# Designing a minibinder for a DUF3562 protein

The target is a DUF3562 domain-containing protein from Mycobacteriaceae.

Target sequence: MLKIDEGEQIANVQDRLMKRFTDVPAEQVSATVAQAHKHFITSTVRDYVALLVERRAHAELQASLHRRG

Starting binder: SMKEILFALIKYIDRVAEERGYDDEEVYNELVEKIVMEAAGKKYEEAVEIIKNVFDEFIEKAKSEKQKKFFKELKEEVVEEYKELVEKAENQ

The predicted pose of the binder on its target:
Amino acid sequence: MLKIDEGEQIANVQDRLMKRFTDVPAEQVSATVAQAHKHFITSTVRDYVALLVERRAHAELQASLHRRG
Amino acid sequence: SMKEILFALIKYIDRVAEERGYDDEEVYNELVEKIVMEAAGKKYEEAVEIIKNVFDEFIEKAKSEKQKKFFKELKEEVVEEYKELVEKAENQ
């Protein structure tokens, strides 16, 4: 029972991405993470969800900056 | 641990795939996610076979010779890196 729960893991993902993508509004970062998290809602293996959510959200945020630039 | 190995492997895969230019980003993401989900909690020797089998599945269903070549070449690099990561983990 020493693992942090999935919700806290996702909150940590949001915090890290907000710090990395300072040019993106925090609400957009949060929405992007939430959409990526929803992608894995049916997965039976939960231990890697936060990793995969961060990977997808990072790629999407990076792509959104590329379109603006 | 397997989690640490998979974290390191994913970073390696993403770097190589970006340098080579993946043909279809969503198909590539599906492959990576399937590897992680199937290898989770497996023994090191089971996970290497899972990695190979996932690559072989995507190679067989590839829609073009370009996509097939991409996955064939990536498979070789990924399997080798996985074995190196396992070897380091076992020597600690």

All structures and binding outcomes here are computed, not measured.

## The facing helices

Is binding preserved, improved or reduced by the binder substitution E33K? Reduced, in the prediction, so the starting binder remains the working design. E33, in binder helix 2, rests against target F40, L52 and R56 and forms a salt bridge with R56. Lysine would set a positive charge beside that arginine, which may be why the variant cannot be placed reliably.

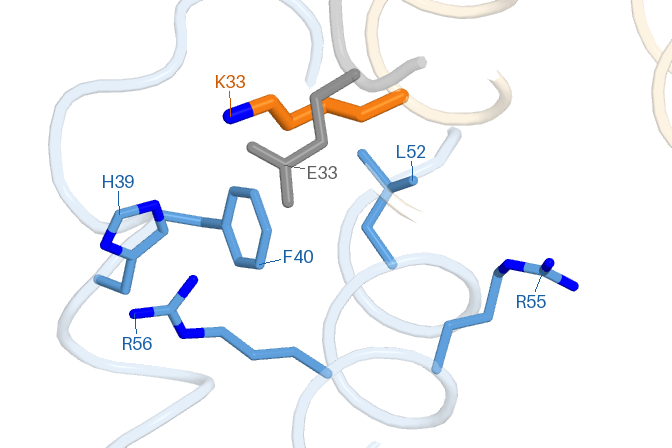
E33K near target H39, F40, L52, R55 and R56, with the old side chain gray, the new one orange and target residues blue. Each close-up shows one of several predicted models, with close polar atoms joined by dashes; the description keeps to bonds found in a majority of the models.

Is I10V, in binder helix 1, an improvement or a regression? Neither; it is predicted to perform on par and is not kept. Isoleucine only grazes target L51 and R55, while the shorter valine settles against L51. The missing carbon seems to matter little.

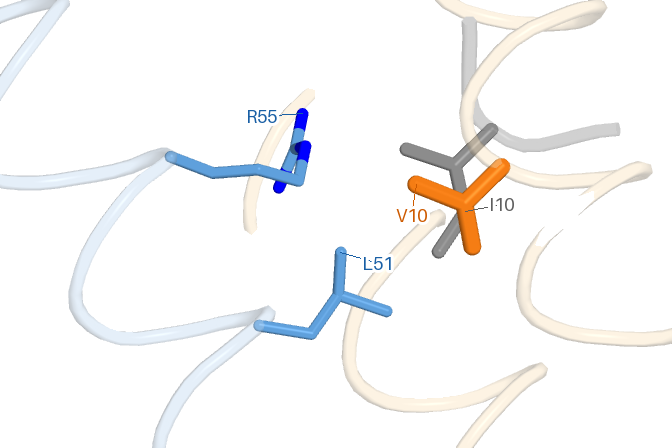
I10V beside target L51 and R55.

Is there any binding benefit from combining M2E, F7W, I10V and E33N? None; the set is a predicted liability and is dropped. Binder M2 had brushed target Y48 and F7 had rested on L51, but the variant has no dependable placement. Asparagine at 33 cannot form the salt bridge to target R56, a plausible cause, though the new acid or bulky tryptophan could contribute.

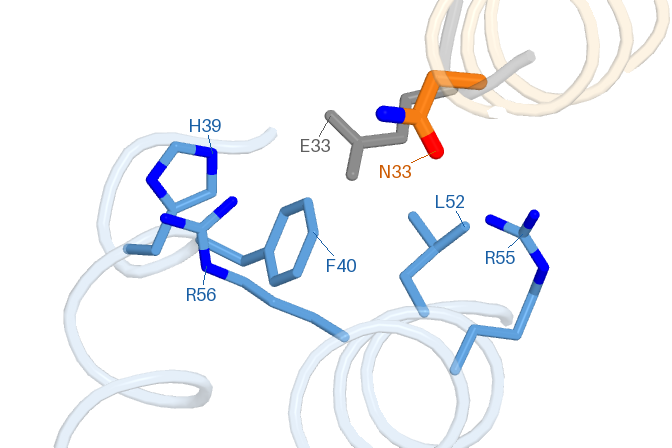
E33N near target H39, F40, L52, R55 and R56.

Do M2L, L6V, E33H and V36I together improve, impair or maintain binding? They likely impair it and are set aside. The model finds no convincing complex. The substitutions at 2, 6 and 36 stay hydrophobic but reshape the surface around target Y48, while histidine removes the charge paired with target R56. Their effects cannot be separated.

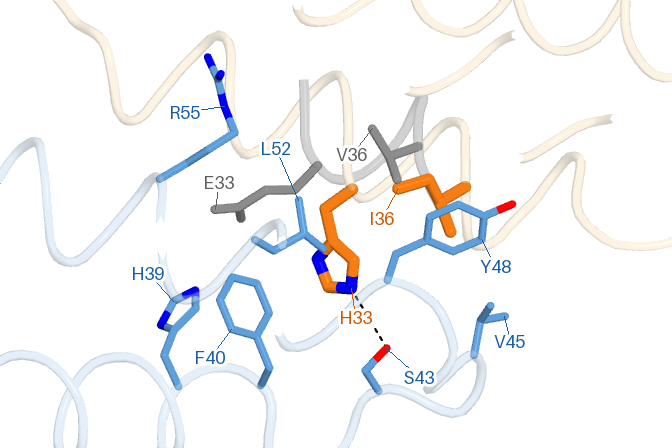
E33H and V36I near target H39, F40, S43, V45, Y48, L52 and R55.

Is V32D likely to gain or lose affinity? It is likely to lose affinity and is rejected. Binder V32 lies against target R55, and with aspartate the binding arrangement becomes uncertain. An acid beside an arginine sounds attractive, but arginine also offers a hydrocarbon stem, which valine probably suits better. Aspartate is also a poor helix former.

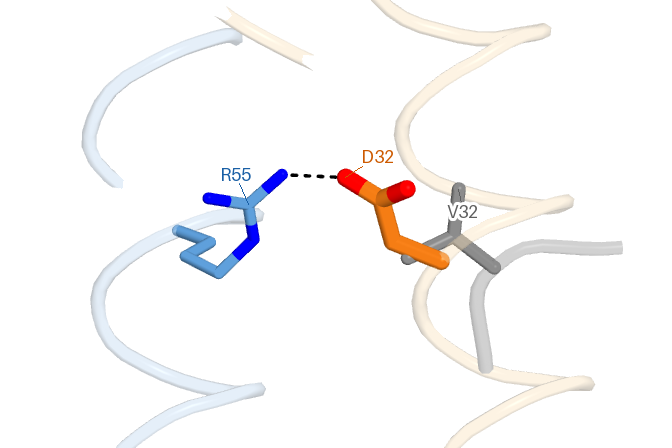
V32D beside target R55.

## The two ends of helix 2

Does E26R preserve, improve or reduce binding? It improves predicted binding and joins the working design. Binder position 26 gives up its salt bridge with target R56 and instead lies against A63, despite the like charge of R67 nearby.

Other contacts shift too. Binder E25 gains a hydrogen bond to target H58 and contact with A59, and binder F7 reaches target Y48. Binder E33 loses target L52, and M37 loses V45. The benefit may come from this reseating more than from the arginine's charge.

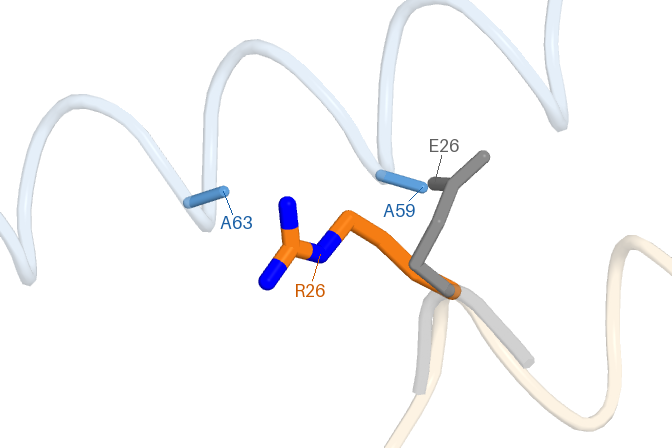
E26R near target A59 and A63, with the old binder laid onto the new pose.

Are Y22F and M37L together an advance or a setback? Neither; they are predicted to match the working design and are not adopted. Binder loop position 22 makes no lasting target contact with either ring. At 37, leucine keeps target L52 and exchanges S43 for F40, apparently an even trade between hydrophobic side chains.

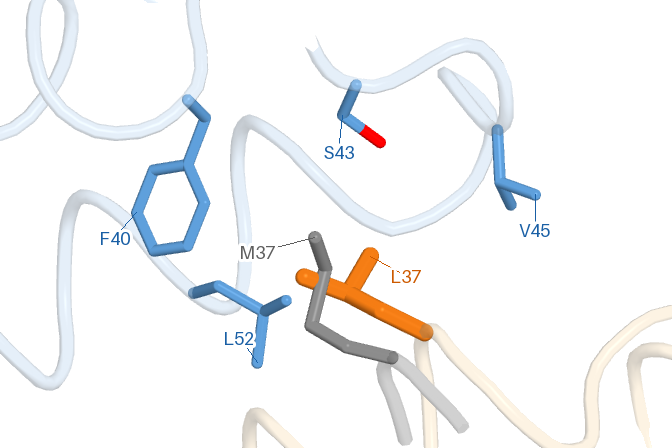
M37L near target F40, S43, V45 and L52.

Does binding benefit from R26K with Y28D? No, the pair is a predicted liability and is discarded. Lysine keeps the charge but loses arginine's contact with target A63, and aspartate loses tyrosine's faint touch on target R55. Farther along, binder M37 moves from target S43 and L52 to V45, while E33 regains L52. Either substitution could be responsible.

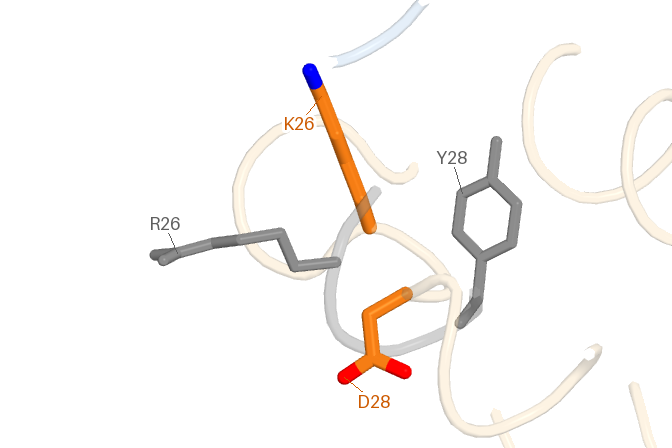
R26K and Y28D, with the old binder laid onto the new pose and no target residue close enough to draw.

## Across the binding face

Would D14L, R26E, E33F and V36I improve, impair or maintain binding? They likely impair it severely, and none is kept. The variant has no trustworthy position on the target. Hydrophobic side chains replace two salt bridges, binder D14 to target R55 and binder E33 to target R56, probably leaving those arginines poorly partnered. The set also undoes E26R and enlarges the side chain facing target Y48.

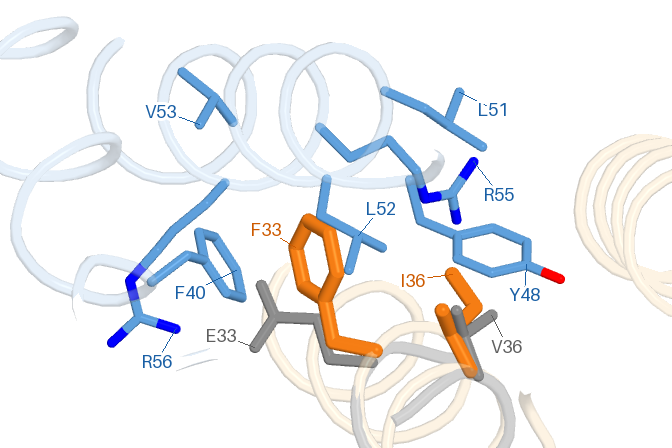
E33F and V36I near target F40, Y48, L51, L52, V53, R55 and R56, with the variant laid onto the earlier design's pose.

Should I10M with R26V gain or lose affinity? Likely neither; affinity probably holds, and the working design stands. Methionine lies more fully against target L51 and R55 than isoleucine did, while valine meets A59 instead of A63. Binder F7, M37 and A40 lose contact with target Y48, S43 and V45, respectively. Gains and losses may cancel, and position 26 evidently need not be positive in this combination.

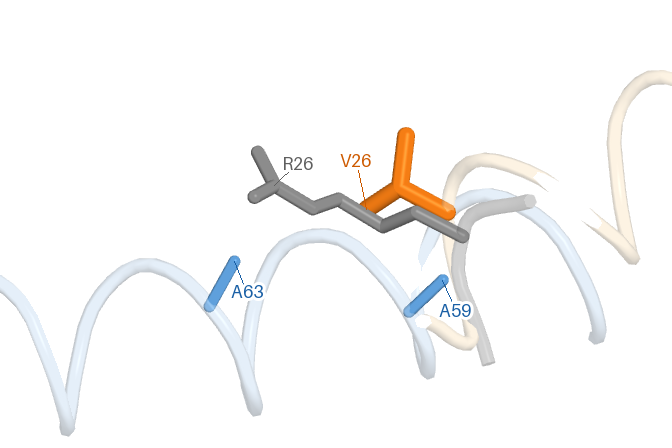
R26V beside target A59 and A63.

Is binding preserved, improved or reduced after R26I and E33L? Greatly reduced, by prediction, so both are dropped. No reliable complex emerges. Isoleucine replaces the arginine at target A63, and leucine, though suited to target F40, cannot pair with R56. Since the similar valine was tolerated at 26, suspicion falls mainly on E33L.

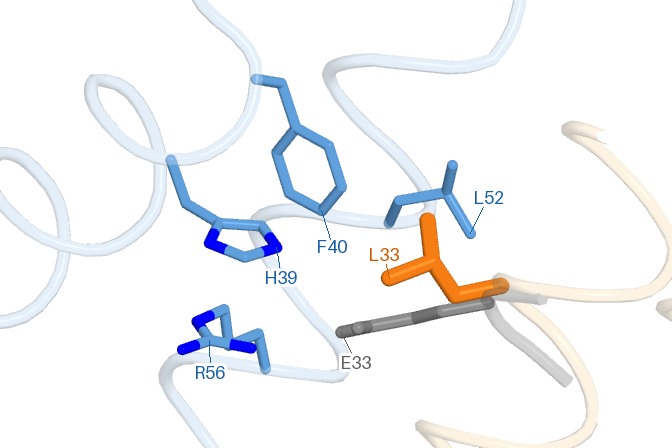
E33L near target H39, F40, L52 and R56.

Is the combination of F7L, R26S, V36E and M37K an improvement or a regression? A large predicted regression, and it is not carried forward. Its placement is unresolved. Binder V36 had covered target Y48, and M37 had met S43 and L52, so charging both probably spoils a largely hydrophobic patch. The smaller side chains at 7 and 26 may also contribute.

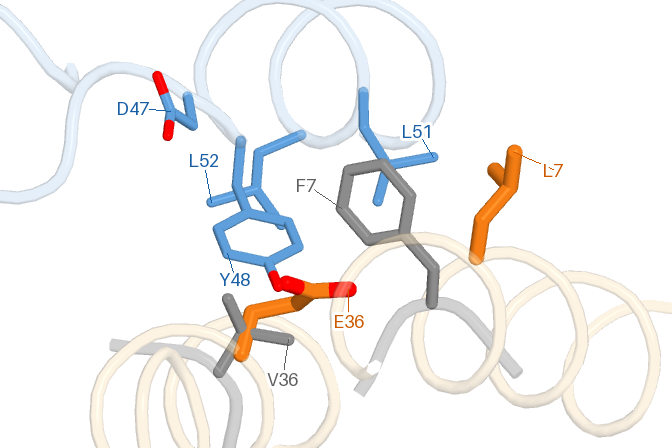
V36E and F7L near target D47, Y48, L51 and L52.

Is there any benefit from E33W alone? None; it is a severe predicted liability and is rejected. Tryptophan might seem a good partner for target F40, yet the model cannot seat this variant with any certainty. Every replacement of binder E33 has accompanied a loss, suggesting that the site needs glutamate's combination of a slim stem against F40 and a charge for target R56.

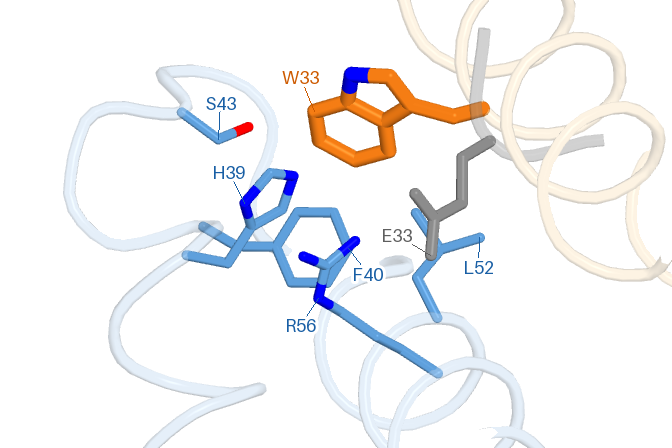
E33W near target H39, F40, S43, L52 and R56.

## Around the rim

Does K43S improve, impair or maintain binding? It likely maintains it, and the working design is unchanged. This binder loop position has no consistent target contact as lysine or serine, which fits the lack of effect.

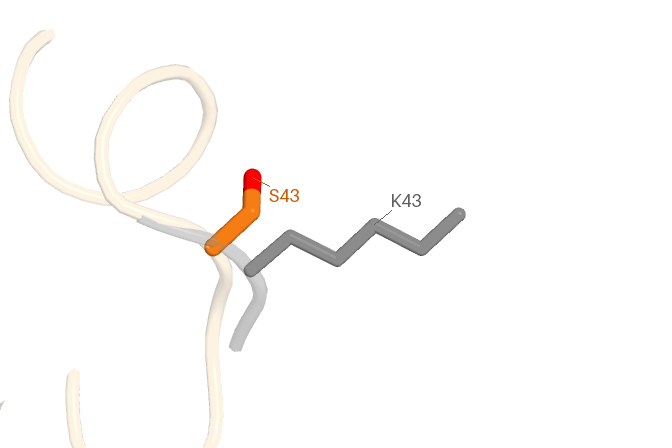
K43S, with no target residue close enough to draw.

Is E25H likely to gain or lose affinity? Likely to lose it, so glutamate stays. Binder E25 hydrogen bonds to target H58 and rests against H58 and A59, whereas histidine merely skims A59. Binder N29 also loses packing against target R55, and M37 loses L52, although E33 picks up L52. Glutamate's reach and hydrogen bond appear to secure this end of helix 2.

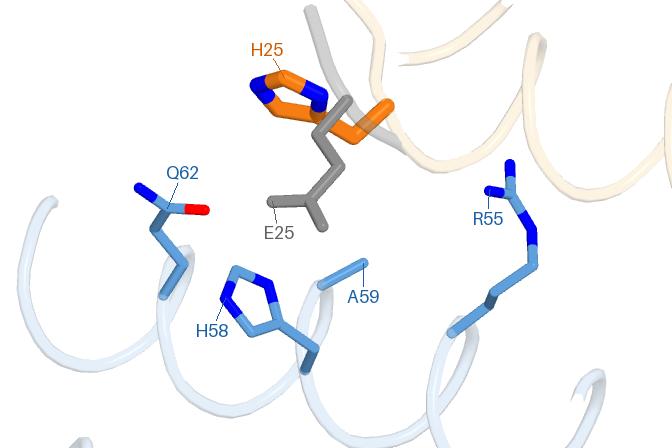
E25H near target R55, H58, A59 and Q62.

Do L6T and R26Q preserve, improve or reduce binding? They preserve it in the prediction and are not taken up. Threonine keeps leucine's contact with target Y48 and adds a hydrogen bond to it, while glutamine shifts from target A63 to A59. Binder N29 gains a hydrogen bond to the backbone of target R55, but binder A40 leaves Y48. Added hydrogen bonds need not bring a net gain.

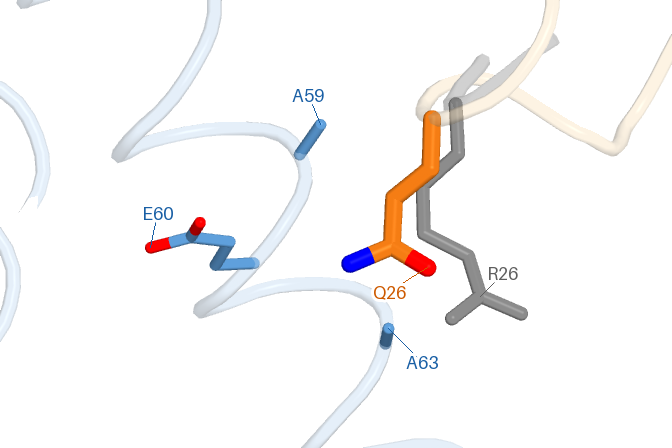
R26Q near target A59, E60 and A63.

Is L6F a move forward or backward? Neither; predicted binding is on par, and leucine stays. Both side chains lie against target Y48, so the site seems tolerant of size. Binder E25 loses its hydrogen bond to target H58 and its contact with A59, and N29 its packing against R55. That this carries no evident cost tempers the reading of E25H.

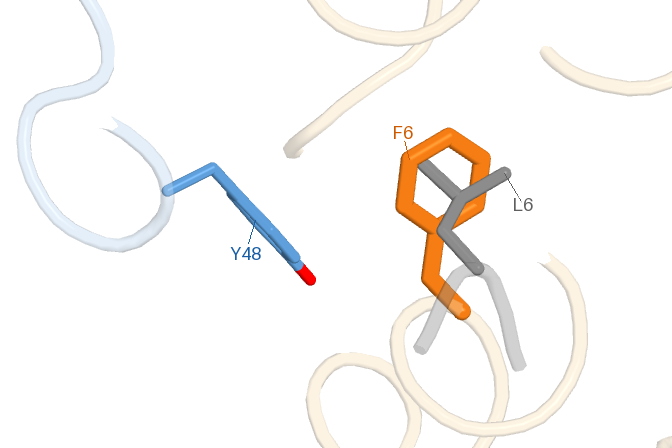
L6F beside target Y48.

## Helix 1 and the loop after helix 2

Does binding benefit from I10T with R15K? Yes, there is a predicted benefit, and both enter the working design. Threonine only grazes target L51 and R55, just as isoleucine did, and neither arginine nor lysine at binder position 15 holds a target contact. The contacts do not explain this gain, and neither substitution can claim it alone.

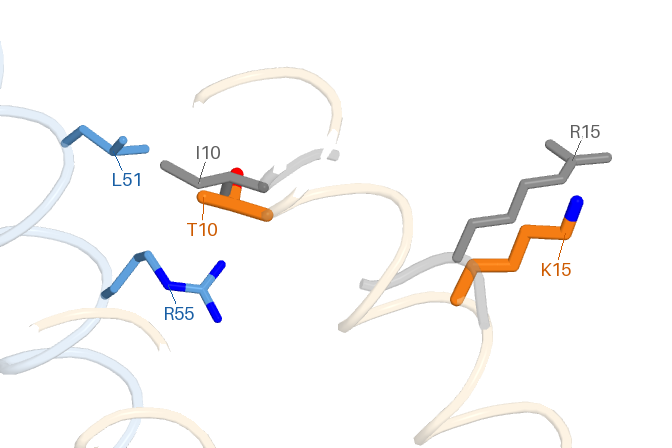
I10T and R15K, with target L51 and R55.

Do F7V, M37L, G41K and Y82F improve, impair or maintain binding? They likely improve it, and all are kept. Binder L37 retains methionine's contacts with target F40 and L52 and adds V45. Loop residue K41 also reaches V45, probably through its hydrocarbon stem, where glycine offered nothing.

Valine at 7 gives up target Y48 and only brushes L51, while binder K3 gains a hydrogen bond to the backbone of target D47. Position 82, in binder helix 4, has no steady role at the interface. Better coverage of V45 is a plausible explanation, but no substitution is isolated, and M37L brought no gain when paired with Y22F.

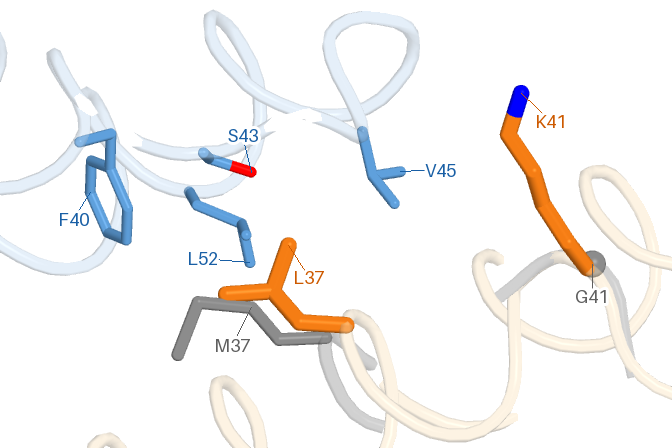
M37L and G41K near target F40, S43, V45 and L52.

## The assembled complex

The best design carries F7V, I10T, R15K, E26R, M37L, G41K and Y82F. It is predicted to bind far better than the starting binder, with a confidently modelled interface.

Its sequence: SMKEILVALTKYIDKVAEERGYDDERVYNELVEKIVLEAAKKKYEEAVEIIKNVFDEFIEKAKSEKQKKFFKELKEEVVEEFKELVEKAENQ

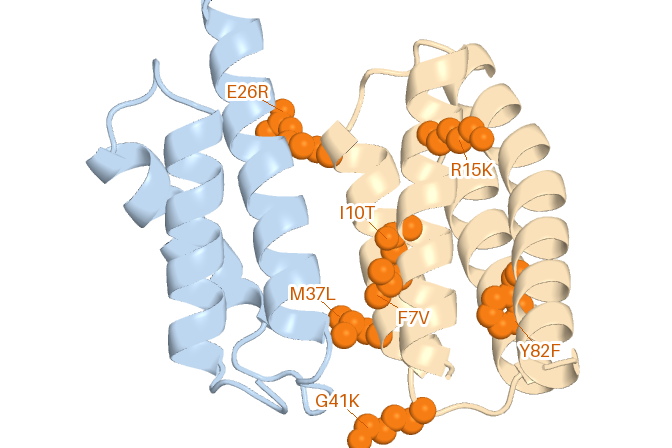
The whole final complex, with the target pale blue, the binder pale orange and side chains that differ from the start as orange spheres.

## What this target wants

The predictions favor a binder whose helix 2 carries most of the interface, with acidic partners for the target's arginines. The clearest preference is binder E33, against target F40 and R56. Binder D14 pairs with target R55, though it was never changed alone, and N29 and the nonpolar V32 also engage R55.

For the patch formed by target F40, V45, Y48 and L52, the predictions favor compact hydrophobic side chains such as binder V36, L37 and A40, with K41 alongside. From helix 1, binder K3 meets the backbone of target D47, and a fairly tolerant position 6 covers Y48. Large side chains at 7 and 10 appear unnecessary.

Near the start of helix 2, glutamate is favored at 25, facing target H58 and A59. Arginine at 26 lies on target A59 and A63 and, in the best design, forms a salt bridge with E60, although valine and glutamine held level in combinations.

The predictions argue against replacing binder E33, putting aspartate at 32 or histidine at 25, and, less certainly, introducing charges at 36 and 37.